Interviewer: The target is an ABC transporter permease from Cyanophyceae, possibly just one domain of it, and the design is an 83-residue minibinder.

Target sequence: MINSLTSVSIDEFLQRIGSQPNGNTWSALITANLDSQQLVDDLQETLTIFAECEVGCFSANDETNTLVQQIKKATEDYLILWNFEQWDKNNWYEFDCMRSSLMRKRGLVLILSPESAKTMFCYAPNIVSWLGSRVYSFLKDTELLSFEEIQERLATLRGWSGFTDSQIIEMAETRTLPPEPEYAEWLVLMERGDLI

Starting binder: SVLHFRYKGRIFGEEIPDNPTLIEIAKIILGSEGFPISEFKKELRKLSREDKEKVLALLKRARKKYGDGPLIEVYYKVTKREL

Structure prediction before any mutation:
């Protein structure tokens, strides 16, 4: 895990990369679980819709020169570059040496695994300098609760208070429920948020 | 059905009509990992026009309650295009 990364929500990421349509802005997204076609396709469409622009996607595969030529010929407003898993020291070195010939009116995003990011940091110092602080990882800021998690939390609340679920509902209906946030949470977990 | 999720350390509930497709869409909007817009569109296309309007209502509630962010705006635009 790369602890020096800027952890961002999806919205923060989209705002940072999609709100600057002009300038040669290079960013990186490092994802621990995925450097997959589906993530790239979803990002492409999301950016296209949010930034109201054309977004191109190019796979690095194992050939630096092919990627370089694709970037040079690209007419899209933004580019997403992905699939760097096969790039070794020489690939990154060659790409880094050519970076100034890849300047664009608009930006691009590199999608990297932790492993490919480590290789980039070691062997592409000029690209790393261009990225600056625009190296991101996702922070999960919402989490759906399972049935088991709900039941476990309810048991904790019952133990904490000494009340039963029925007692909590009765107190809410008669407006005698204490104004603690835990009781509001309890009603929400019982699908009685209407009583708050 | 009510979906429960944790947001900024607090537990919230959102009431979703008992339609499996609407429940899946709500899970994507409220608790997705990443931004699975392709799956969102796939589920959206299963819905009648009437039920697509319920997706707009959910998105308006989410915008009001959790903020007007880029991802909510994207889902809103996609839903409008499908209507």
């Amino acid at each position: 895990m790369i602890n020096s990364l800027t952890s961002v929500s999806i919205d923060e990421f989209l705002q940072r990369i999609g709100s600057q349509p002009n300038g040669n802005t290079w960013s990186a997204l490092i994802t621990a679980n995925l450097d997959s076609q589906q993530l790239v396709d979803d990002l492409q469409e999301t950016l296209t819709i949010f930034a109201e622009c054309e977004v191109g996607c190019f796979s690095a595969n194992d050939e630096t020169n092919t990627l370089v030529q694709q970037i040079k010929k690209a007419t899209e407003d933004y580019l997403i570059l992905w699939n760097f898993e096969q790039w070794d020291k020489n690939n990154w070195y060659e790409f880094d040496c050519m970076r100034s010939s890849l300047m664009r009116k608009r930006g691009l995003v590199l999608i990297l695994s932790p492993e490919s990011a480590k290789t980039m940091f070691c062997y592409a110092p000029n690209i790393v300098s261009w990225l600056g602080s625009r190296v991101y990882s996702f922070l999960k800021d919402t989490e759906l609760l399972s049935f088991e998690e709900i039941q476990e939390r309810l048991a904790t609340l019952r133990g904490w208070s000494g009340f039963t679920d029925s007692q909590i509902i009765e107190m809410a209906e008669t407006r005698t429920l204490p104004p603690e946030p835990e009781y509001a949470e309890w009603l929400v977990l019982m699908e009685r948020g209407d009583l708050i | 059905s009510v979906l429960h999720f944790r947001y900024k350390g607090r537990i919230f509930g959102e009431e979703i009509p008992d339609n499996p497709t609407l429940i899946e869409i709500a899970k994507i909007i409220l608790g997705s990992e990443g931004f699975p817009i392709s799956e969102f569109k796939k589920e959206l296309r299963k819905l009648s026009r009437e039920d697509k309007e319920k997706v707009l209502a959910l998105l308006k509630r989410a915008r009001k309650k959790y903020g007007d962010g880029p991802l909510i705006e994207v889902y809103y635009k996609v839903t409008k295009r499908e209507l």

What is the site like?

Designer: It combines a helical face, carrying hydrophobic and acidic residues, with a loop running from target K140 to L145. The binder's first strand pairs with that loop, while its F35 and its second and fourth helices meet the helical face. Every complex here is a computed model, so each binding outcome is a prediction rather than a measurement.

Interviewer: The first round is G34->F, in a binder loop. How does it fare?

Designer: It scores level with the start, which remains the parent sequence, the best design so far. Glycine grazes target I10, whereas phenylalanine rests against target F138, with no evident benefit.

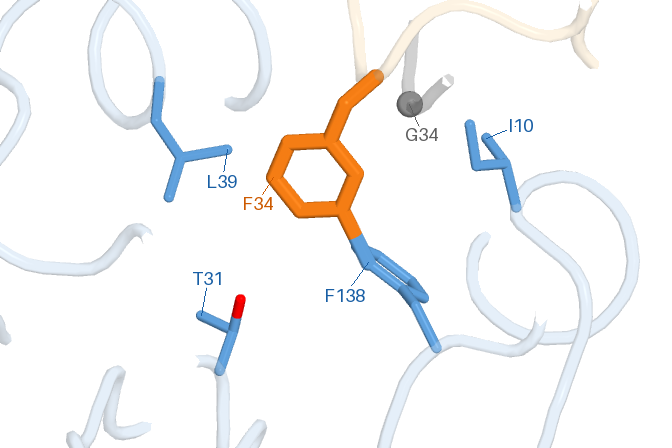
G34->F with target I10, L39 and F138, showing the old side chain in gray, the new in orange and target residues in blue. Throughout, dashed lines are the polar contacts of just the one model drawn; some don't hold up in repeat predictions, and the text doesn't count them.

Interviewer: What about P70->S, in the binder's fourth helix?

Designer: That scores below the parent sequence. Proline nestles against target D11, L14, Q15 and F50. Serine keeps those neighbors and hydrogen bonds to Q15 and the D11 backbone, but polar bonds apparently cannot replace the ring's fit or rigidity.

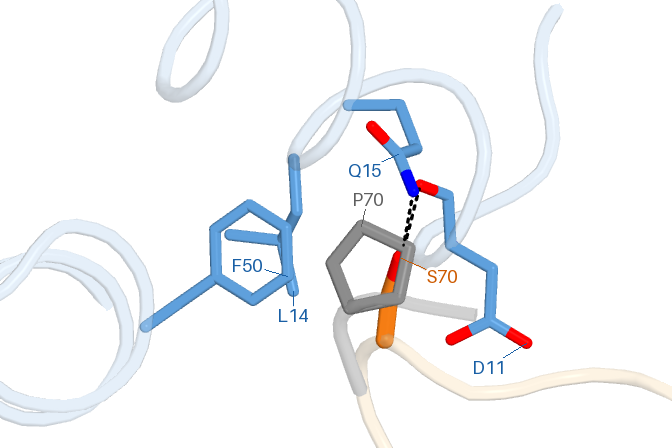
P70->S with target D11, L14, Q15 and F50.

Interviewer: And R6->D, in the first strand?

Designer: It falls far below the parent sequence. Arginine lies against target L145 while its backbone pairs with target E143. The variant cannot be placed reliably, so its contacts are unknown, though repulsion from this acidic region is a plausible cause.

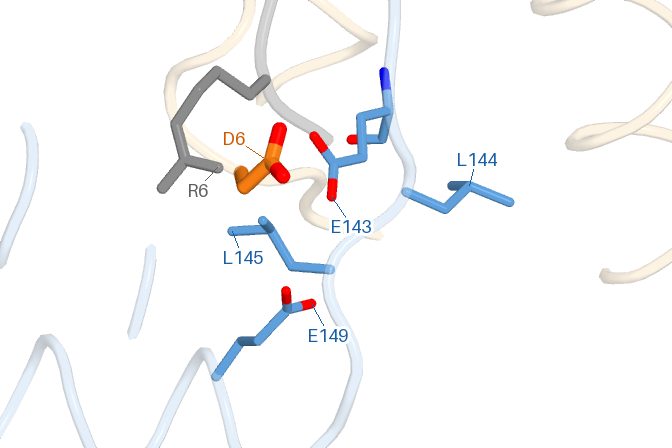
R6->D laid onto the parent's pose, with target E143, L144, L145 and E149.

Interviewer: What comes of G69->S, in the loop before the fourth helix?

Designer: This scores above the parent sequence and is carried forward. Glycine only brushes target D11, while serine hydrogen bonds to it. A small hydroxyl suits a carboxylate, which probably explains the gain.

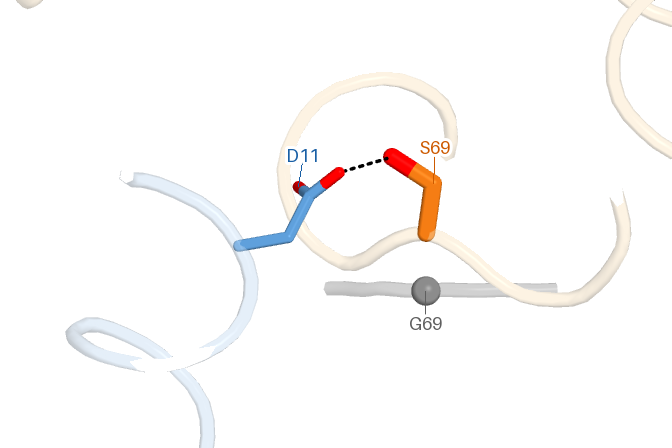
G69->S with target D11.

Interviewer: How does the loop substitution K8->E do?

Designer: It scores far below the new parent sequence. Lysine has a glancing contact with target D141, whereas glutamate ends up near target E12. Binder L71 gains contact with target I10, but repulsion between the acids likely dominates.

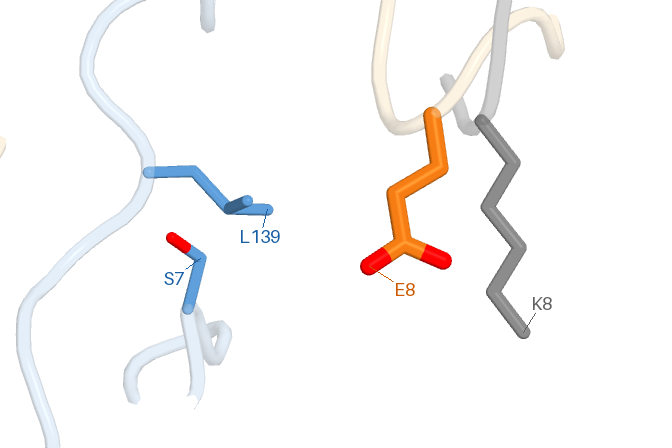
K8->E with target S7 and L139.

Interviewer: And V2->E, in the first strand?

Designer: The result is below the parent sequence. Valine leans on target E191, and glutamate does too, bringing like charges together. That seems to outweigh a new salt bridge between binder R81 and target E45.

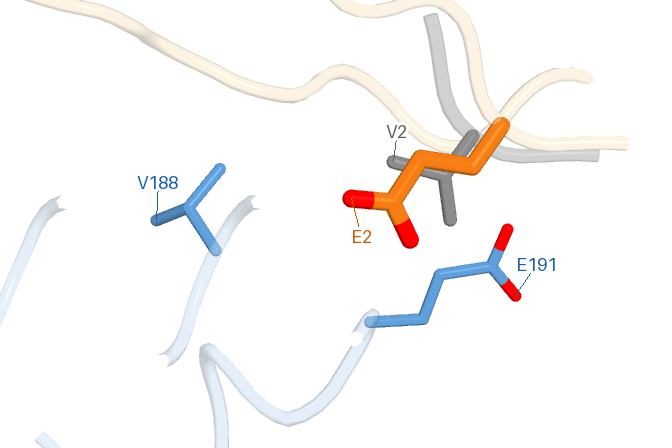
V2->E with target V188 and E191.

Interviewer: What does I11->V do in the second strand?

Designer: It scores about even, so isoleucine stays. Both side chains reach target L145, E185 and L189, suggesting that the smaller one suffices. Meanwhile, binder R6 gains a salt bridge to target E185 but also approaches the positive target R153.

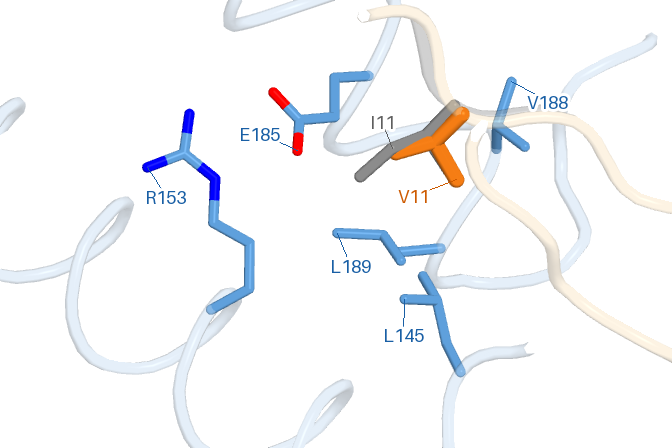
I11->V with target L145, R153, E185 and L189.

Interviewer: How about P70->K?

Designer: Lysine scores far below the parent sequence. It touches target F50 and makes a backbone hydrogen bond to target D11, but gives up proline's fit against target L14 and Q15. Binder L71 also loses target L14. As with serine, the compact, rigid ring appears hard to replace.

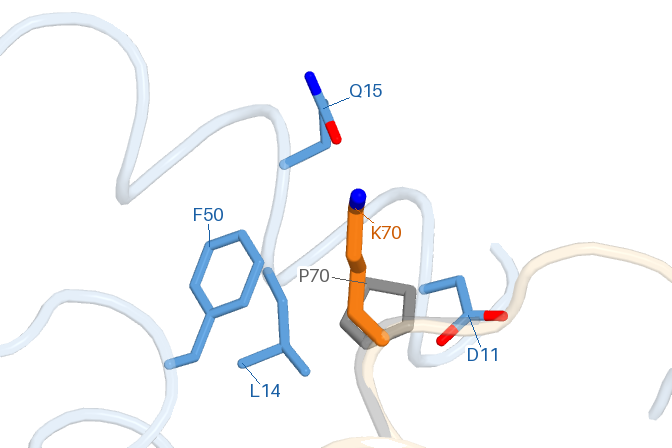
P70->K with target D11, L14, Q15 and F50.

Interviewer: And Y7->F, in the first strand?

Designer: The two score alike, and tyrosine is retained. Either ring sits against target D141, so the hydroxyl looks dispensable.

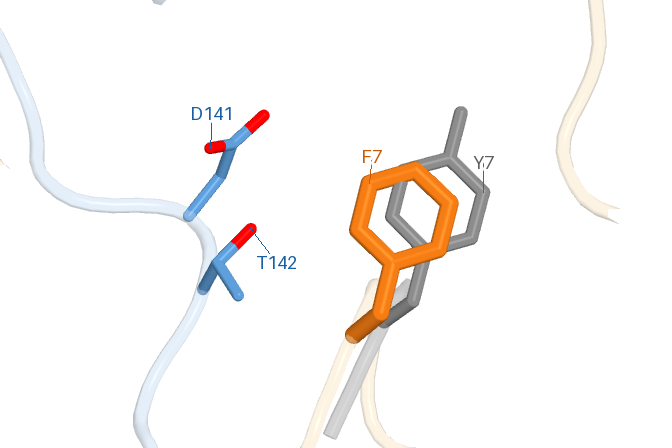
Y7->F with target D141 and T142.

Interviewer: What happens with S32->R, in the loop after the first helix?

Designer: It scores above the parent sequence and joins G69->S. Serine only skims target I10 and T142. Arginine forms salt bridges with target D11 and D141, and lies along target T142, hydrogen bonding to it. Binder Y66 also gains contact with that threonine. A long, positive side chain seems well suited to the gap between these acids.

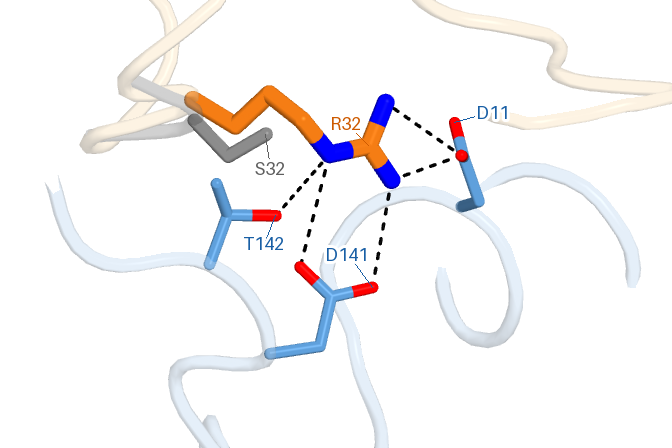
S32->R with target D11, D141 and T142.

Interviewer: Where does L30->F, in the first helix, come out?

Designer: On a par with the updated parent sequence, so it is not kept. Leucine is at the fringe of target T142 and L144, and phenylalanine just grazes T142. Elsewhere, binder L3 gains target L144 while binder F35 loses target F13 and L14, with little net effect.

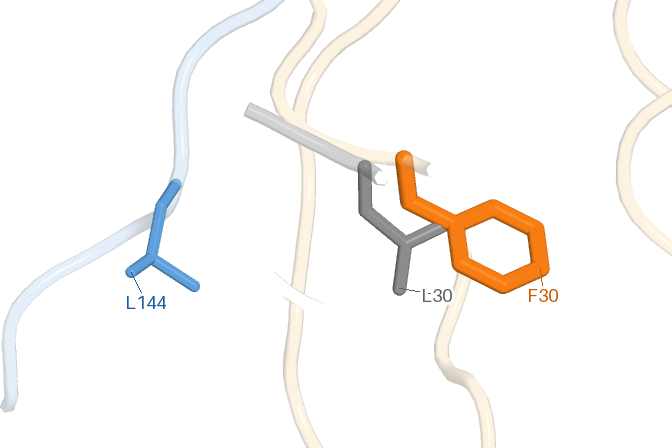
L30->F with target L144.

Interviewer: And R32->K?

Designer: It scores about the same, and arginine stays. Lysine keeps the salt bridge to target D11 but loses the links to target D141 and T142. This suggests that a positive charge reaching D11 matters more than arginine's additional contacts.

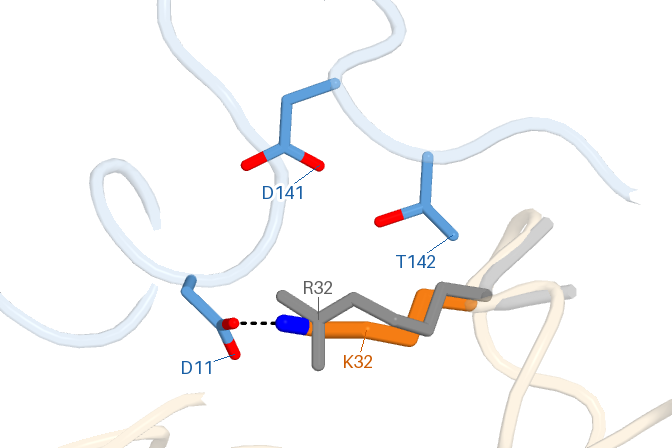
R32->K with target D11, D141 and T142.

Interviewer: What about L71->F, in the fourth helix?

Designer: That round is effectively a tie, leaving leucine in place. The backbone hydrogen bond to target D11 survives. The ring reaches target I10 as binder F35 loses it, so one contact may simply replace another.

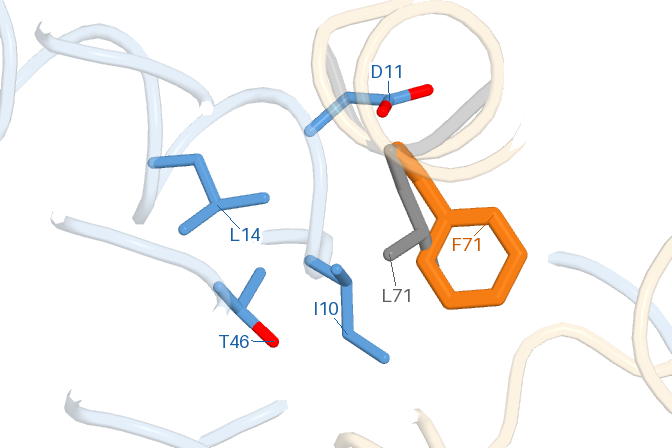
L71->F with target I10, D11, L14 and T46.

Interviewer: How does H4->F fare in the first strand?

Designer: It scores level, and the parent sequence stands. Both residues pair with the backbone of target L145 and fit among target L145, I150, V188 and L189. Phenylalanine loses histidine's hydrogen bond to the V188 backbone and adds contact with target E191. Filling this hydrophobic patch with a ring may be what counts.

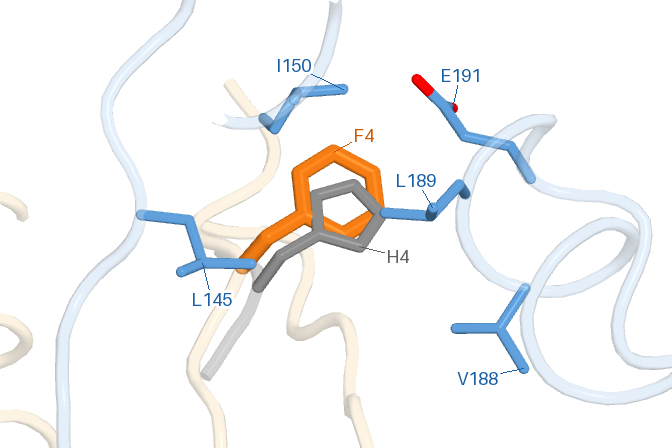
H4->F with target L145, I150, V188, L189 and E191.

Interviewer: And Y7->R?

Designer: This one scores below the parent sequence. Tyrosine rests on target D141, whereas arginine hardly reaches target D141 or T142, and binder R32 loses its hold on both. Since lysine at 32 does without those links, their loss is an incomplete explanation. The missing ring, which phenylalanine preserves, or crowded positive charges may contribute.

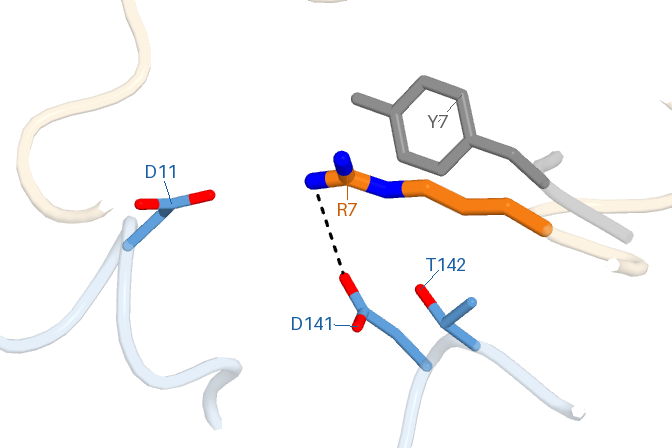
Y7->R with target D11, D141 and T142.

Interviewer: What does S38->T do in the second helix?

Designer: It roughly matches the parent sequence, so serine remains. Both hydrogen bond to target Q38 and D42, with a backbone bond to D42 as well. The added methyl group appears to be tolerated.

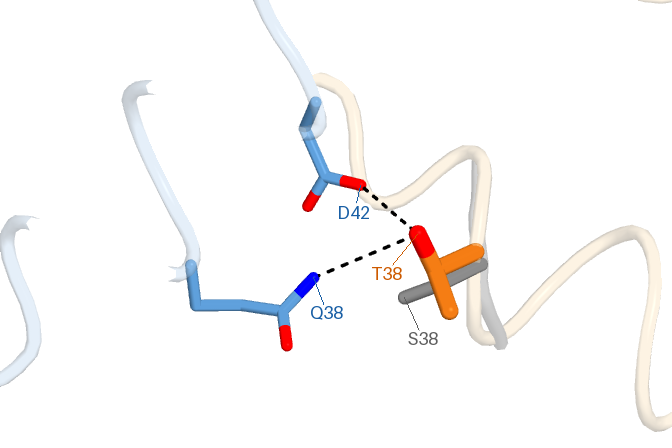
S38->T with target Q38 and D42.

Interviewer: Which design is best overall?

Designer: The one carrying G69->S + S32->R. It scores far above the start, and its interface is predicted with confidence.

Final binder: SVLHFRYKGRIFGEEIPDNPTLIEIAKIILGREGFPISEFKKELRKLSREDKEKVLALLKRARKKYGDSPLIEVYYKVTKREL

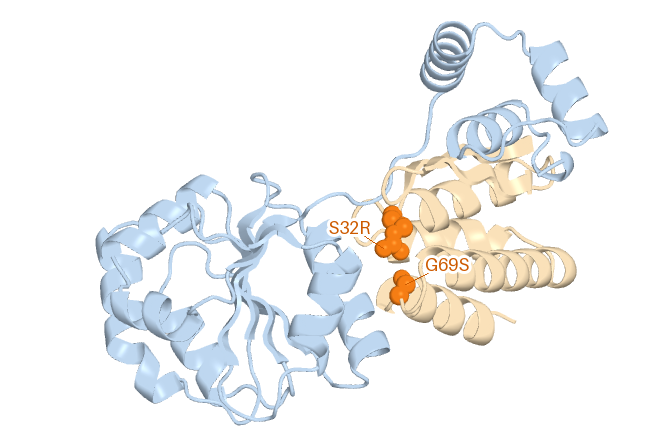
The whole final complex, with the target pale blue, the binder pale orange and the side chains from G69->S + S32->R as orange spheres.

Interviewer: So what does this target want from a binder?

Designer: The predictions favor partners for target D11: a small hydrogen bond donor at binder position 69, and arginine or lysine at 32. They also favor proline at 70, against target L14 and F50. Along the binder's paired strand, they support arginine over aspartate at 6 and accept either ring tried at 4 and 7. Isoleucine or valine serves at binder 11, and serine or threonine at 38.

In the models, binder F35 fills a hydrophobic pocket including target I10, L39, L43 and F138, and binder V74 covers target I49 and F50. Binder E33, K41 and K77 form salt bridges with target K140, E45 and E52, respectively. No substitution tests those positions, so their importance is inferred from structure alone.

The predictions argue against acidic side chains at binder 2, 6 and 8, arginine at 7, and serine or lysine at 70. Extra aromatic bulk at 30, 34 or 71 brings no predicted gain in binding.